The target is a nuclear transport factor 2 family protein.

Target sequence: MAELTAQYALGVNQGWEGAAVDINALSDIFAPDAVWQSRMMGVRAAGLEAIVVGVEEGTRATDFAMHSYTNPVIQIDGERAHARWLLFIASRRHAGPPNMVYLEDVIGYVRTESGWRIQSVERRFGMELVEDASSHRNG

Starting minibinder sequence: RLLLADELSQLHNDLIEWIKEKVKEKSKGKDPDELYELIMKIQNKIGLQSFLHGGGSVVQFVREKRDFVDEYLKNL

Backbone model:
């Protein structure tokens, strides 16, 4: 499960040498009927196809993204598991200021014949640090 | 600048309220059900673009979506 979550992070990281978005890896990471959502932001992608579209659009708009999953609290119940992850993301969108976002991802997993797959992601925002573009010019 | 979860949620809620006001301005005199449907259509269009991008920045999302909404409404 931790390895699978790290593979997800690698697949959406970008912007430095050796980091490339890997859209094709998502079918090995997510279950076909997986749901990605943030209730706080009113966002829901149901199914692998919707998740792929969202990742393609988001990563195209981004110059740099580094995802760091840490400190999982994991509960396993047979062929299913759930984990609460701390997550921080350092990123910059095209023409935007750099930012850091501290989040919690609640991830559901399902065991398949091919190994574990992500069945659900609920993203909860904690804090954002962003550089003000006007203060950058003053430097 | 540091923004906590409640402030990030408020930025998103402020964007939603702003969208409602812009739709009302562009659709003055229209049926309330048509306004609701247009608001929901706009929210669905912007929601998909924001959630799986590599940054997760609510601040940048709000800035960019005001411009998107203005442009979308001009082309209706």
């Amino acid at each position: 499960m931790a390895e699978l979550t790290a593979q997800y992070a690698l697949g959406v990281n970008q912007g430095w040498e050796g980091a490339a978005v890997d859209i094709n890896a998502l079918s090995d990471i997510f279950a076909p009927d997986a749901v990605w959502q943030s209730r706080m932001m009113g966002v829901r992608a149901a199914g692998l196809e919707a998740i792929v579209v969202g990742v393609e659009e988001g990563t195209r708009a981004t110059d740099f993204a580094m995802h760091s999953y840490t400190n999982p609290v994991i509960q396993i119940d047979g062929e299913r598991a759930h984990a609460r992850w701390l997550l921080f993301i350092a990123s910059r969108r095209h023409a935007g200021p750099p930012n850091m976002v501290y989040l919690e991802d609640v991830i559901g997993y399902v065991r398949t014949e091919s190994g574990w797959r992500i069945q659900s992601v609920e993203r909860r925002f904690g804090m954002e640090l962003v550089e003000d573009a006007s203060s950058h010019r003053n430097g | 600048r540091l923004l906590l979860a409640d402030e990030l949620s408020q930025l998103h809620n402020d964007l939603i309220e702003w969208i409602k006001e812009k739709v009302k301005e562009k659709s003055k005199g229209k049926d309330p059900d048509e306004l609701y449907e247009l608001i929901m259509k706009i929210q669905n269009k912007i929601g998909l673009q924001s959630f799986l991008h590599g940054g997760g920045s609510v601040v940048q999302f709000v800035r960019e979506k005001r411009d998107f909404v203005d442009e979308y409404l001009k082309n209706l």

All structures and outcomes here were computed rather than measured, so any statement about binding is a prediction from a modelled interface.

The first trial was R1L/A5S. Arg1, on the binder's opening strand, hydrogen-bonded backbone to backbone with target Val130, and Ala5, starting the first helix, did so with target Gly126. The modelled interaction got stronger, and this variant became the parent sequence. Both bonds survived, and Leu1 now also packed against Val130. That hydrophobic pairing may have helped secure the strand, though Ser5 could have contributed too.

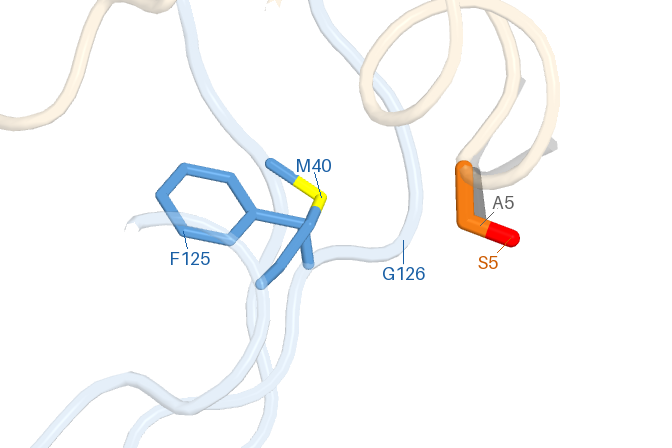
A5S beside target Met40, Phe125 and Gly126, with the old side chain gray, the new one orange and target residues blue. Here and below, any dashes link polar atoms that lie close in one sampled model; the text goes by what most predictions agree on, which may be fewer bonds.

Trial 2 tested L3H/L8F. Leu3 paired its backbone with target Glu128, while Leu8, in the first helix, lay against target Met40, Phe125, Met127 and Glu128. The variant ranked far worse than the parent sequence. It could not be placed reliably on the target, leaving its contacts unknown. A rigid ring may have been too bulky at position 8.

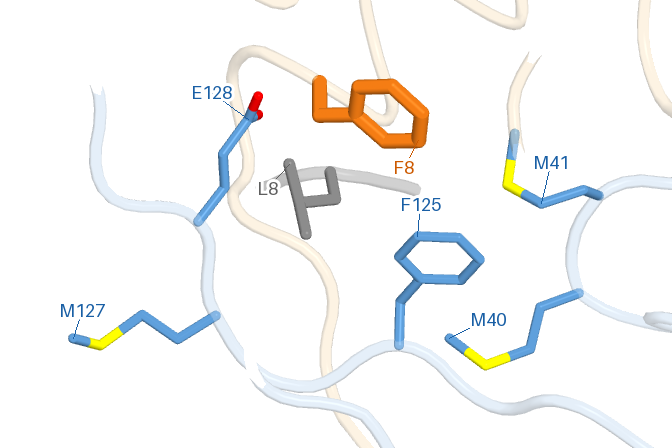
L8F with target Met40, Met41, Phe125, Met127 and Glu128.

In trial 3, L8K/F51L replaced that same leucine along with Phe51, a second-helix residue that touched target Trp36, Val43, Ala45, Ile51, Gly54 and Val55. Binding was predicted to be far worse, and no dependable arrangement emerged. Putting a charge into one largely nonpolar patch and removing a ring from another could each have been costly.

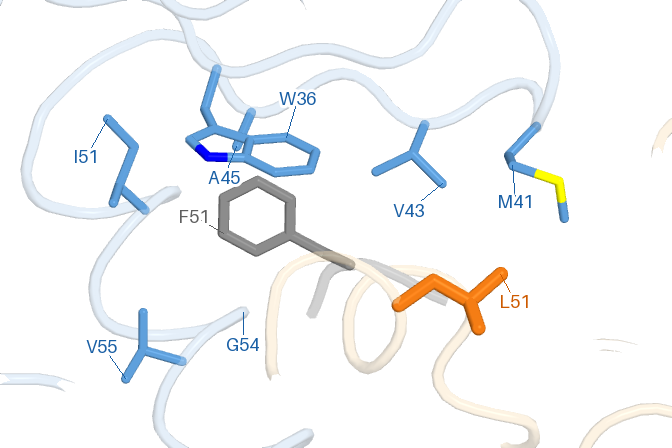
F51L among target Trp36, Val43, Ala45, Ile51 and Val55.

Trial 4 made S9P/S57G. Ser9, in the first helix, touched target Met40, and Ser57, in the loop before the third helix, met target Asn99 and hydrogen-bonded to Glu128. The pair underperformed in silico, with an uncertain binding position. Proline tends to disrupt helices and glycine lacks serine's hydroxyl, so either change might have been responsible.

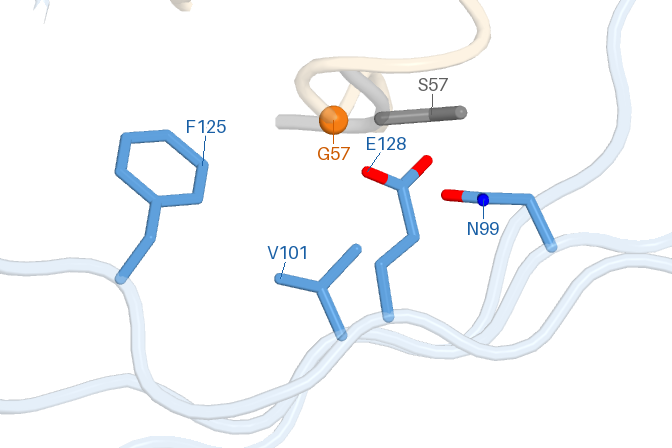
S57G near target Asn99 and Glu128.

L1F/L8F followed in trial 5, altering the binder leucine on target Val130 and the one beside target Met127 and Glu128. The modelled interaction got much weaker, with no trustworthy complex. Every replacement of Leu8 had now accompanied a large decline, suggesting that leucine fitted especially well there, although it was never changed alone.

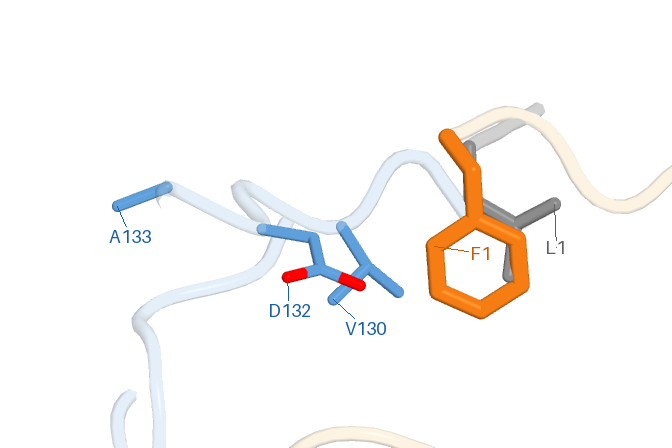
L1F next to target Val130, Asp132 and Ala133.

Trial 6 combined L11A/S50H/L52I. Leu11 had no consistent target contact. In the second helix, Ser50 grazed target Met41 and Val43, and Leu52 rested on target Val55. This variant outperformed the parent sequence in silico and replaced it.

The binder shifted on the target. Ala11 still made no steady contact, but His50 reached target Arg93, and Ile52 packed against target Trp36, Ile51, Gly54 and Val55. Binder Asn44 gained a hydrogen bond to the backbone of target Arg44, and binder Leu48 met target Trp36 and Val43, while binder Leu8 and Phe51 lost some packing. A better-seated second helix probably explained the gain, though no single change could be credited.

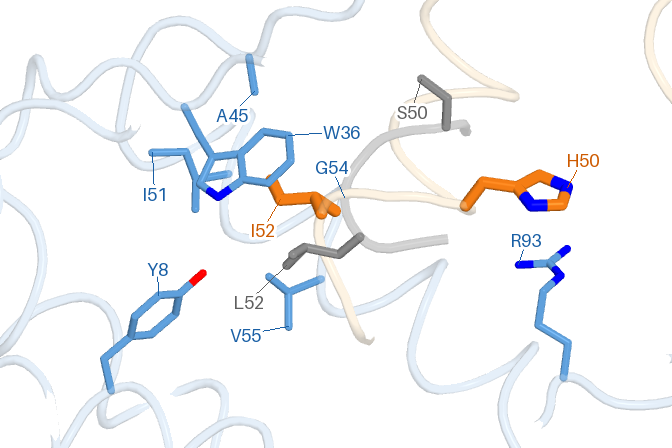
L52I and S50H with target Trp36, Ile51, Gly54, Val55 and Arg93.

Trial 7 introduced L2Q/L4V/Q60R. The strand residues Leu2 and Leu4 both lay on target Met127, and Gln60, in the third helix, touched target Pro97. The result ranked worse. Gln2 kept Met127 and added target Leu129, but Val4 only brushed Gly126 and Met127, and Arg60 sat close to target Arg93. Thinner packing and repulsion between the two positive charges were both plausible costs.

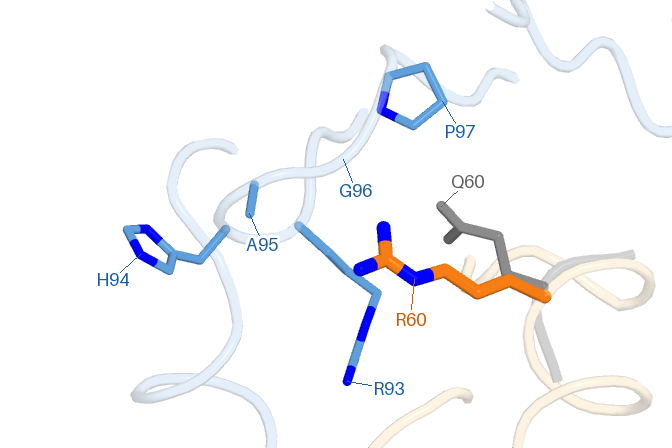
Q60R near target Arg93 and Pro97.

Trial 8 was Q43H/V59L. Gln43, in the second helix, had no stable partner on the target, while Val59, in the third, packed on target Val130. Predicted binding was about the same, so the parent sequence stayed. His43 skimmed target Met41, Gly42 and Val43, and Leu59 gave up Val130 for a faint contact with Glu128. Small gains and losses may have cancelled.

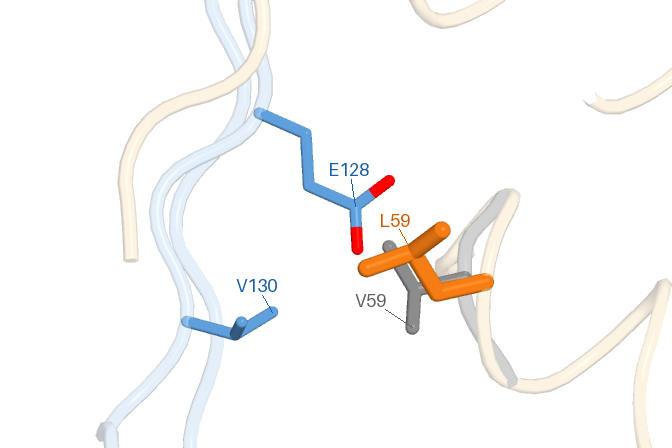
L59 and its predecessor in V59L, beside target Glu128 and Val130.

In trial 9, L2R/L48W changed Leu2, on target Met127, and Leu48, which lay against target Trp36, Val43, Arg44 and Ala45. The variant underperformed badly in silico and found no convincing placement. Tryptophan may have overfilled the space beside the second helix, or arginine may have suited the nonpolar methionine poorly.

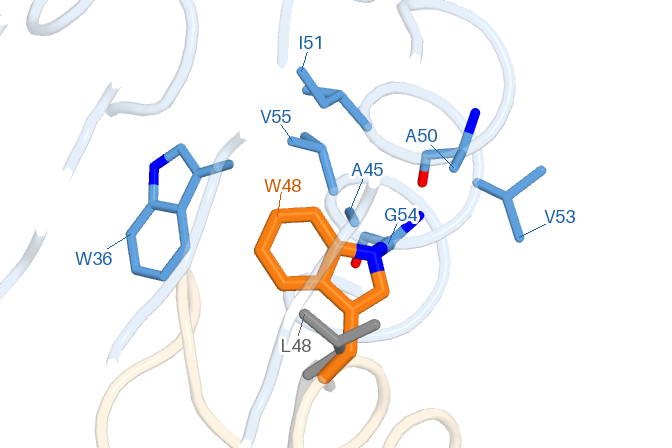
L48W with target Trp36, Ala45, Ile51, Gly54 and Val55.

Trial 10 applied N44D/S57A to two hydrogen-bonding residues: Asn44 bonded to the backbone of target Arg44, and Ser57 to target Glu128. The design was predicted to bind far worse, and its position was unresolved. Neither aspartate nor alanine normally donates a side-chain hydrogen bond, so both links may have been lost.

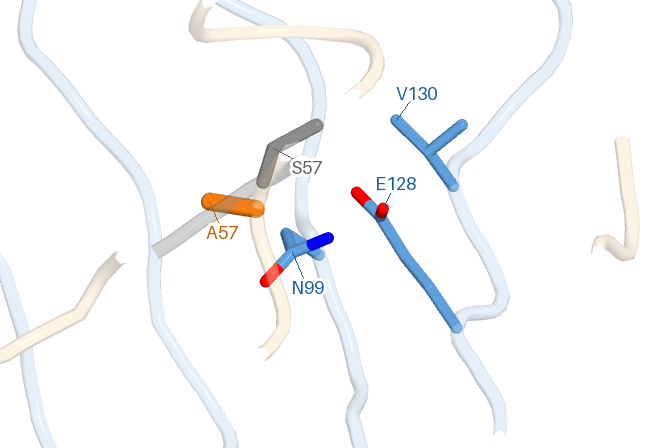
S57A near target Asn99, Glu128 and Val130.

Trial 11 brought L4F/L48V. Leu4 touched target Met127, and Leu48 covered target Trp36, Val43, Arg44 and Ala45. The variant ranked better and became the parent sequence. Phe4 stayed on Met127, Val48 kept only Arg44 and Ala45, and binder Leu2 gained target Leu129. Aromatic rings often pack well on methionine, and a smaller residue at 48 may have eased crowding. That would fit the earlier results with valine at 4 and tryptophan at 48, though none of these changes was isolated.

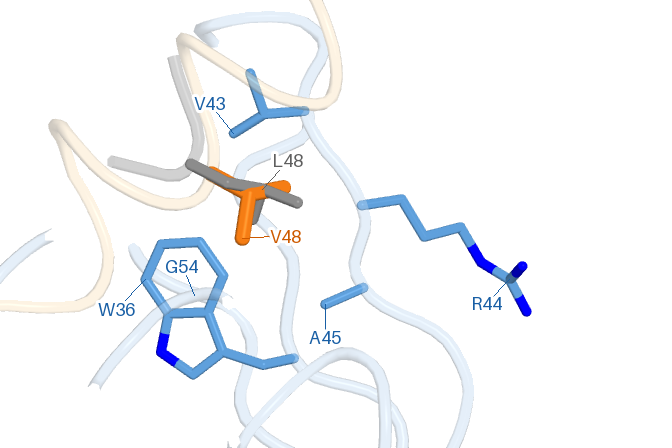
L48V with target Trp36, Val43, Arg44 and Ala45.

Trial 12 tried Q43H/K65F. Neither Gln43 nor Lys65, in the third helix, had a steady contact with the target. The modelled interaction got stronger, and both changes entered the parent sequence. His43 again only skimmed target Met41, Gly42 and Val43, Phe65 found no lasting partner, and a couple of contacts disappeared elsewhere. The contacts did not explain the improvement.

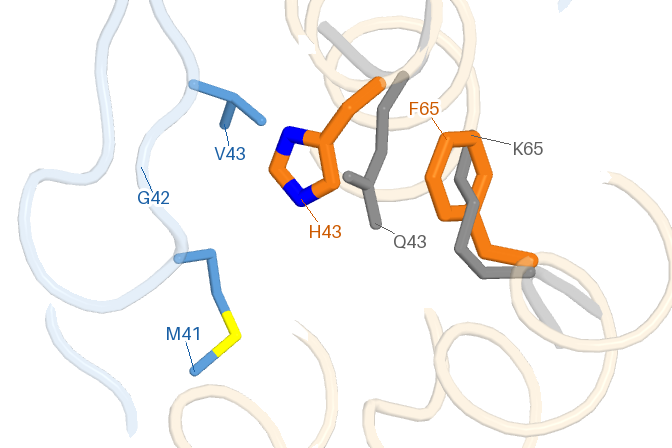
Q43H and K65F, with target Met41, Gly42 and Val43.

In trial 13, H50E/S57N replaced His50, which packed on and hydrogen-bonded to target Arg93, and Ser57, which met target Asn99 and bonded to Glu128. It ranked far worse, without a reliable model of the complex. Glutamate might have been expected to attract Arg93, but no net benefit appeared. Since glycine, alanine and asparagine at 57 had all accompanied declines, that site may have needed both serine's small size and its hydroxyl.

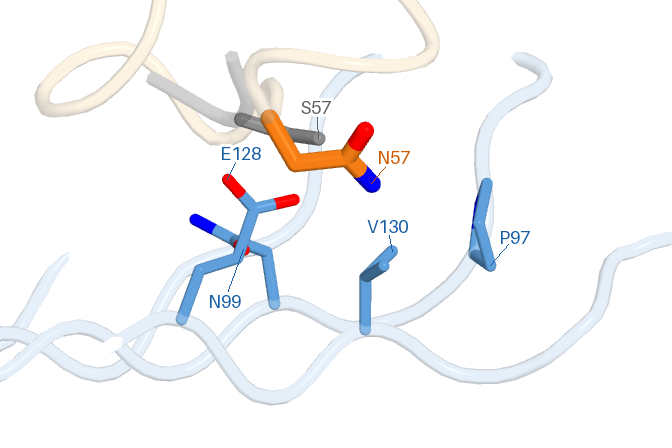
S57N, laid onto the earlier design's pose, with target Asn99 and Glu128.

Trial 14 tested H43Y/Q49I in the second helix, where His43 lightly touched target Met41, Gly42 and Val43, and Gln49 lay on target Glu57. The ranking was essentially unchanged, and the parent sequence was retained. Tyr43 hydrogen-bonded to the Met41 backbone and packed on Val43, while Ile49 stayed on Glu57. The added contacts may have been too peripheral to matter, or offset by a nonpolar residue facing glutamate.

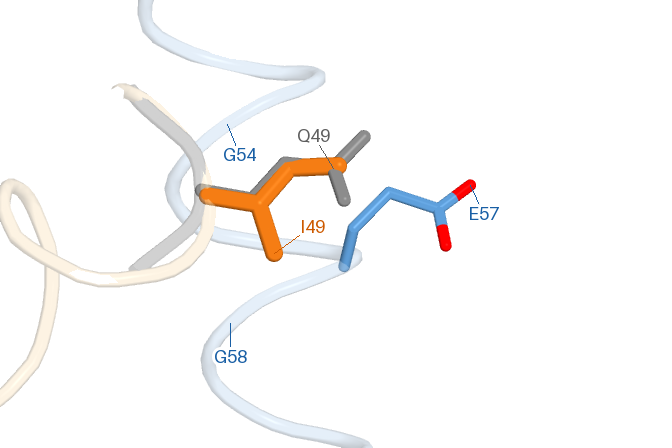
Q49I beside target Gly54, Glu57 and Gly58.

Trial 15 placed G54N/G55M in the binder's loop. The Gly54 backbone hydrogen-bonded to target His67 and Ser91, and Gly55 grazed target Ile89, Val101, Arg123 and Phe125. Binding was predicted to be worse. Asn54 kept Ser91 and bonded to target Thr62 but lost His67. Met55 packed on target Arg93, while binder His50 lost its packing there and binder Ser57 left target Asn99. The added side chains probably pushed the loop out of a close fit.

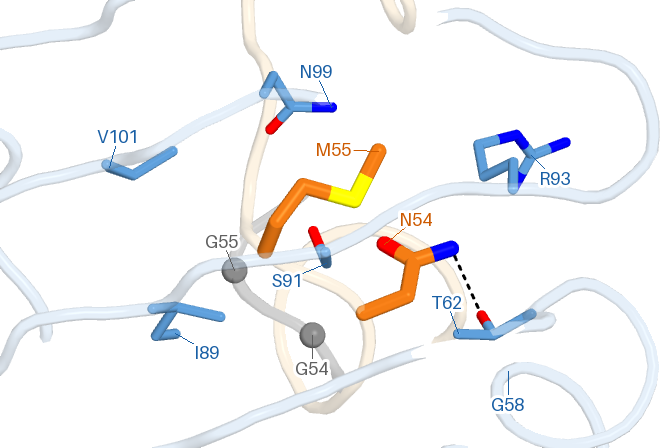
G54N and G55M with target Thr62, Ser91, Arg93 and Asn99.

Trial 16 made H12N/H50F/F51H. His12, in the first helix, packed on target Met41 and hydrogen-bonded to its backbone, and His50 packed on and bonded to target Arg93. Phe51 lay against target Trp36, Met41 and Phe125, with a backbone bond to Arg123. The variant underperformed in silico. All three replacements kept their packing partners, but Asn12 and Phe50 lost the hydrogen bonds. Those losses, and the more polar His51 in a hydrophobic site, were the likely costs.

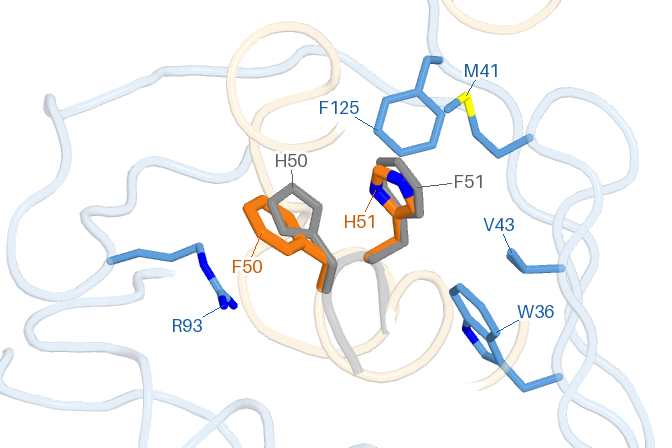
F51H and H50F with target Trp36, Met41, Arg93 and Phe125.

The best design overall came from trial 12 and ranked far better than the start, with a confidently predicted interface. It carried R1L/L4F/A5S/L11A/Q43H/L48V/S50H/L52I/K65F.

Final sequence: LLLFSDELSQAHNDLIEWIKEKVKEKSKGKDPDELYELIMKIHNKIGVQHFIHGGGSVVQFVREFRDFVDEYLKNL

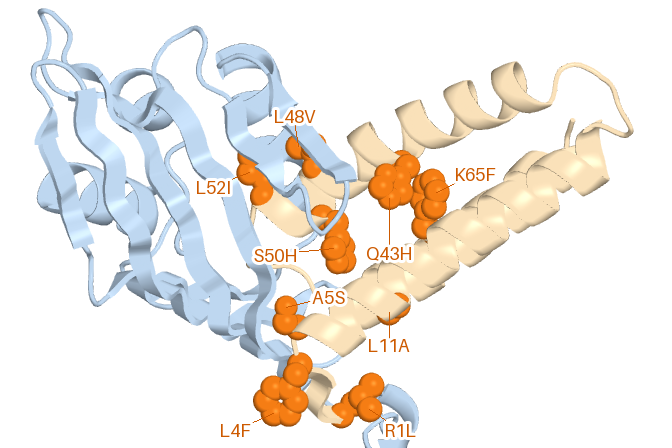
The whole final complex, with the target pale blue, the binder pale orange and side chains that differ from the start as orange spheres.

Because changes always came in groups, the preferences at single positions remained inferences. The predictions favored an opening binder strand paired with the target's Gly126–Val130 stretch, with Leu1 on Val130 and hydrophobic Leu2, Phe4 and Leu8 around Met127. In the binder's second helix, they favored a compact residue at 48, aromatic Phe51 against target Trp36, Met41 and Phe125, and branched Ile52 against target Trp36, Ile51 and Val55. The favored polar links joined binder His12 and Asn44 to the target backbone, His50 to target Arg93 and Ser57 to target Glu128, with glycines at binder positions 54 and 55 letting the loop lie close.

The predictions argued against a ring or a charge at binder position 8, great bulk at 48, smaller or more polar residues at 51, side chains on those loop glycines, replacement of Ser57, and added positive charge near target Arg93.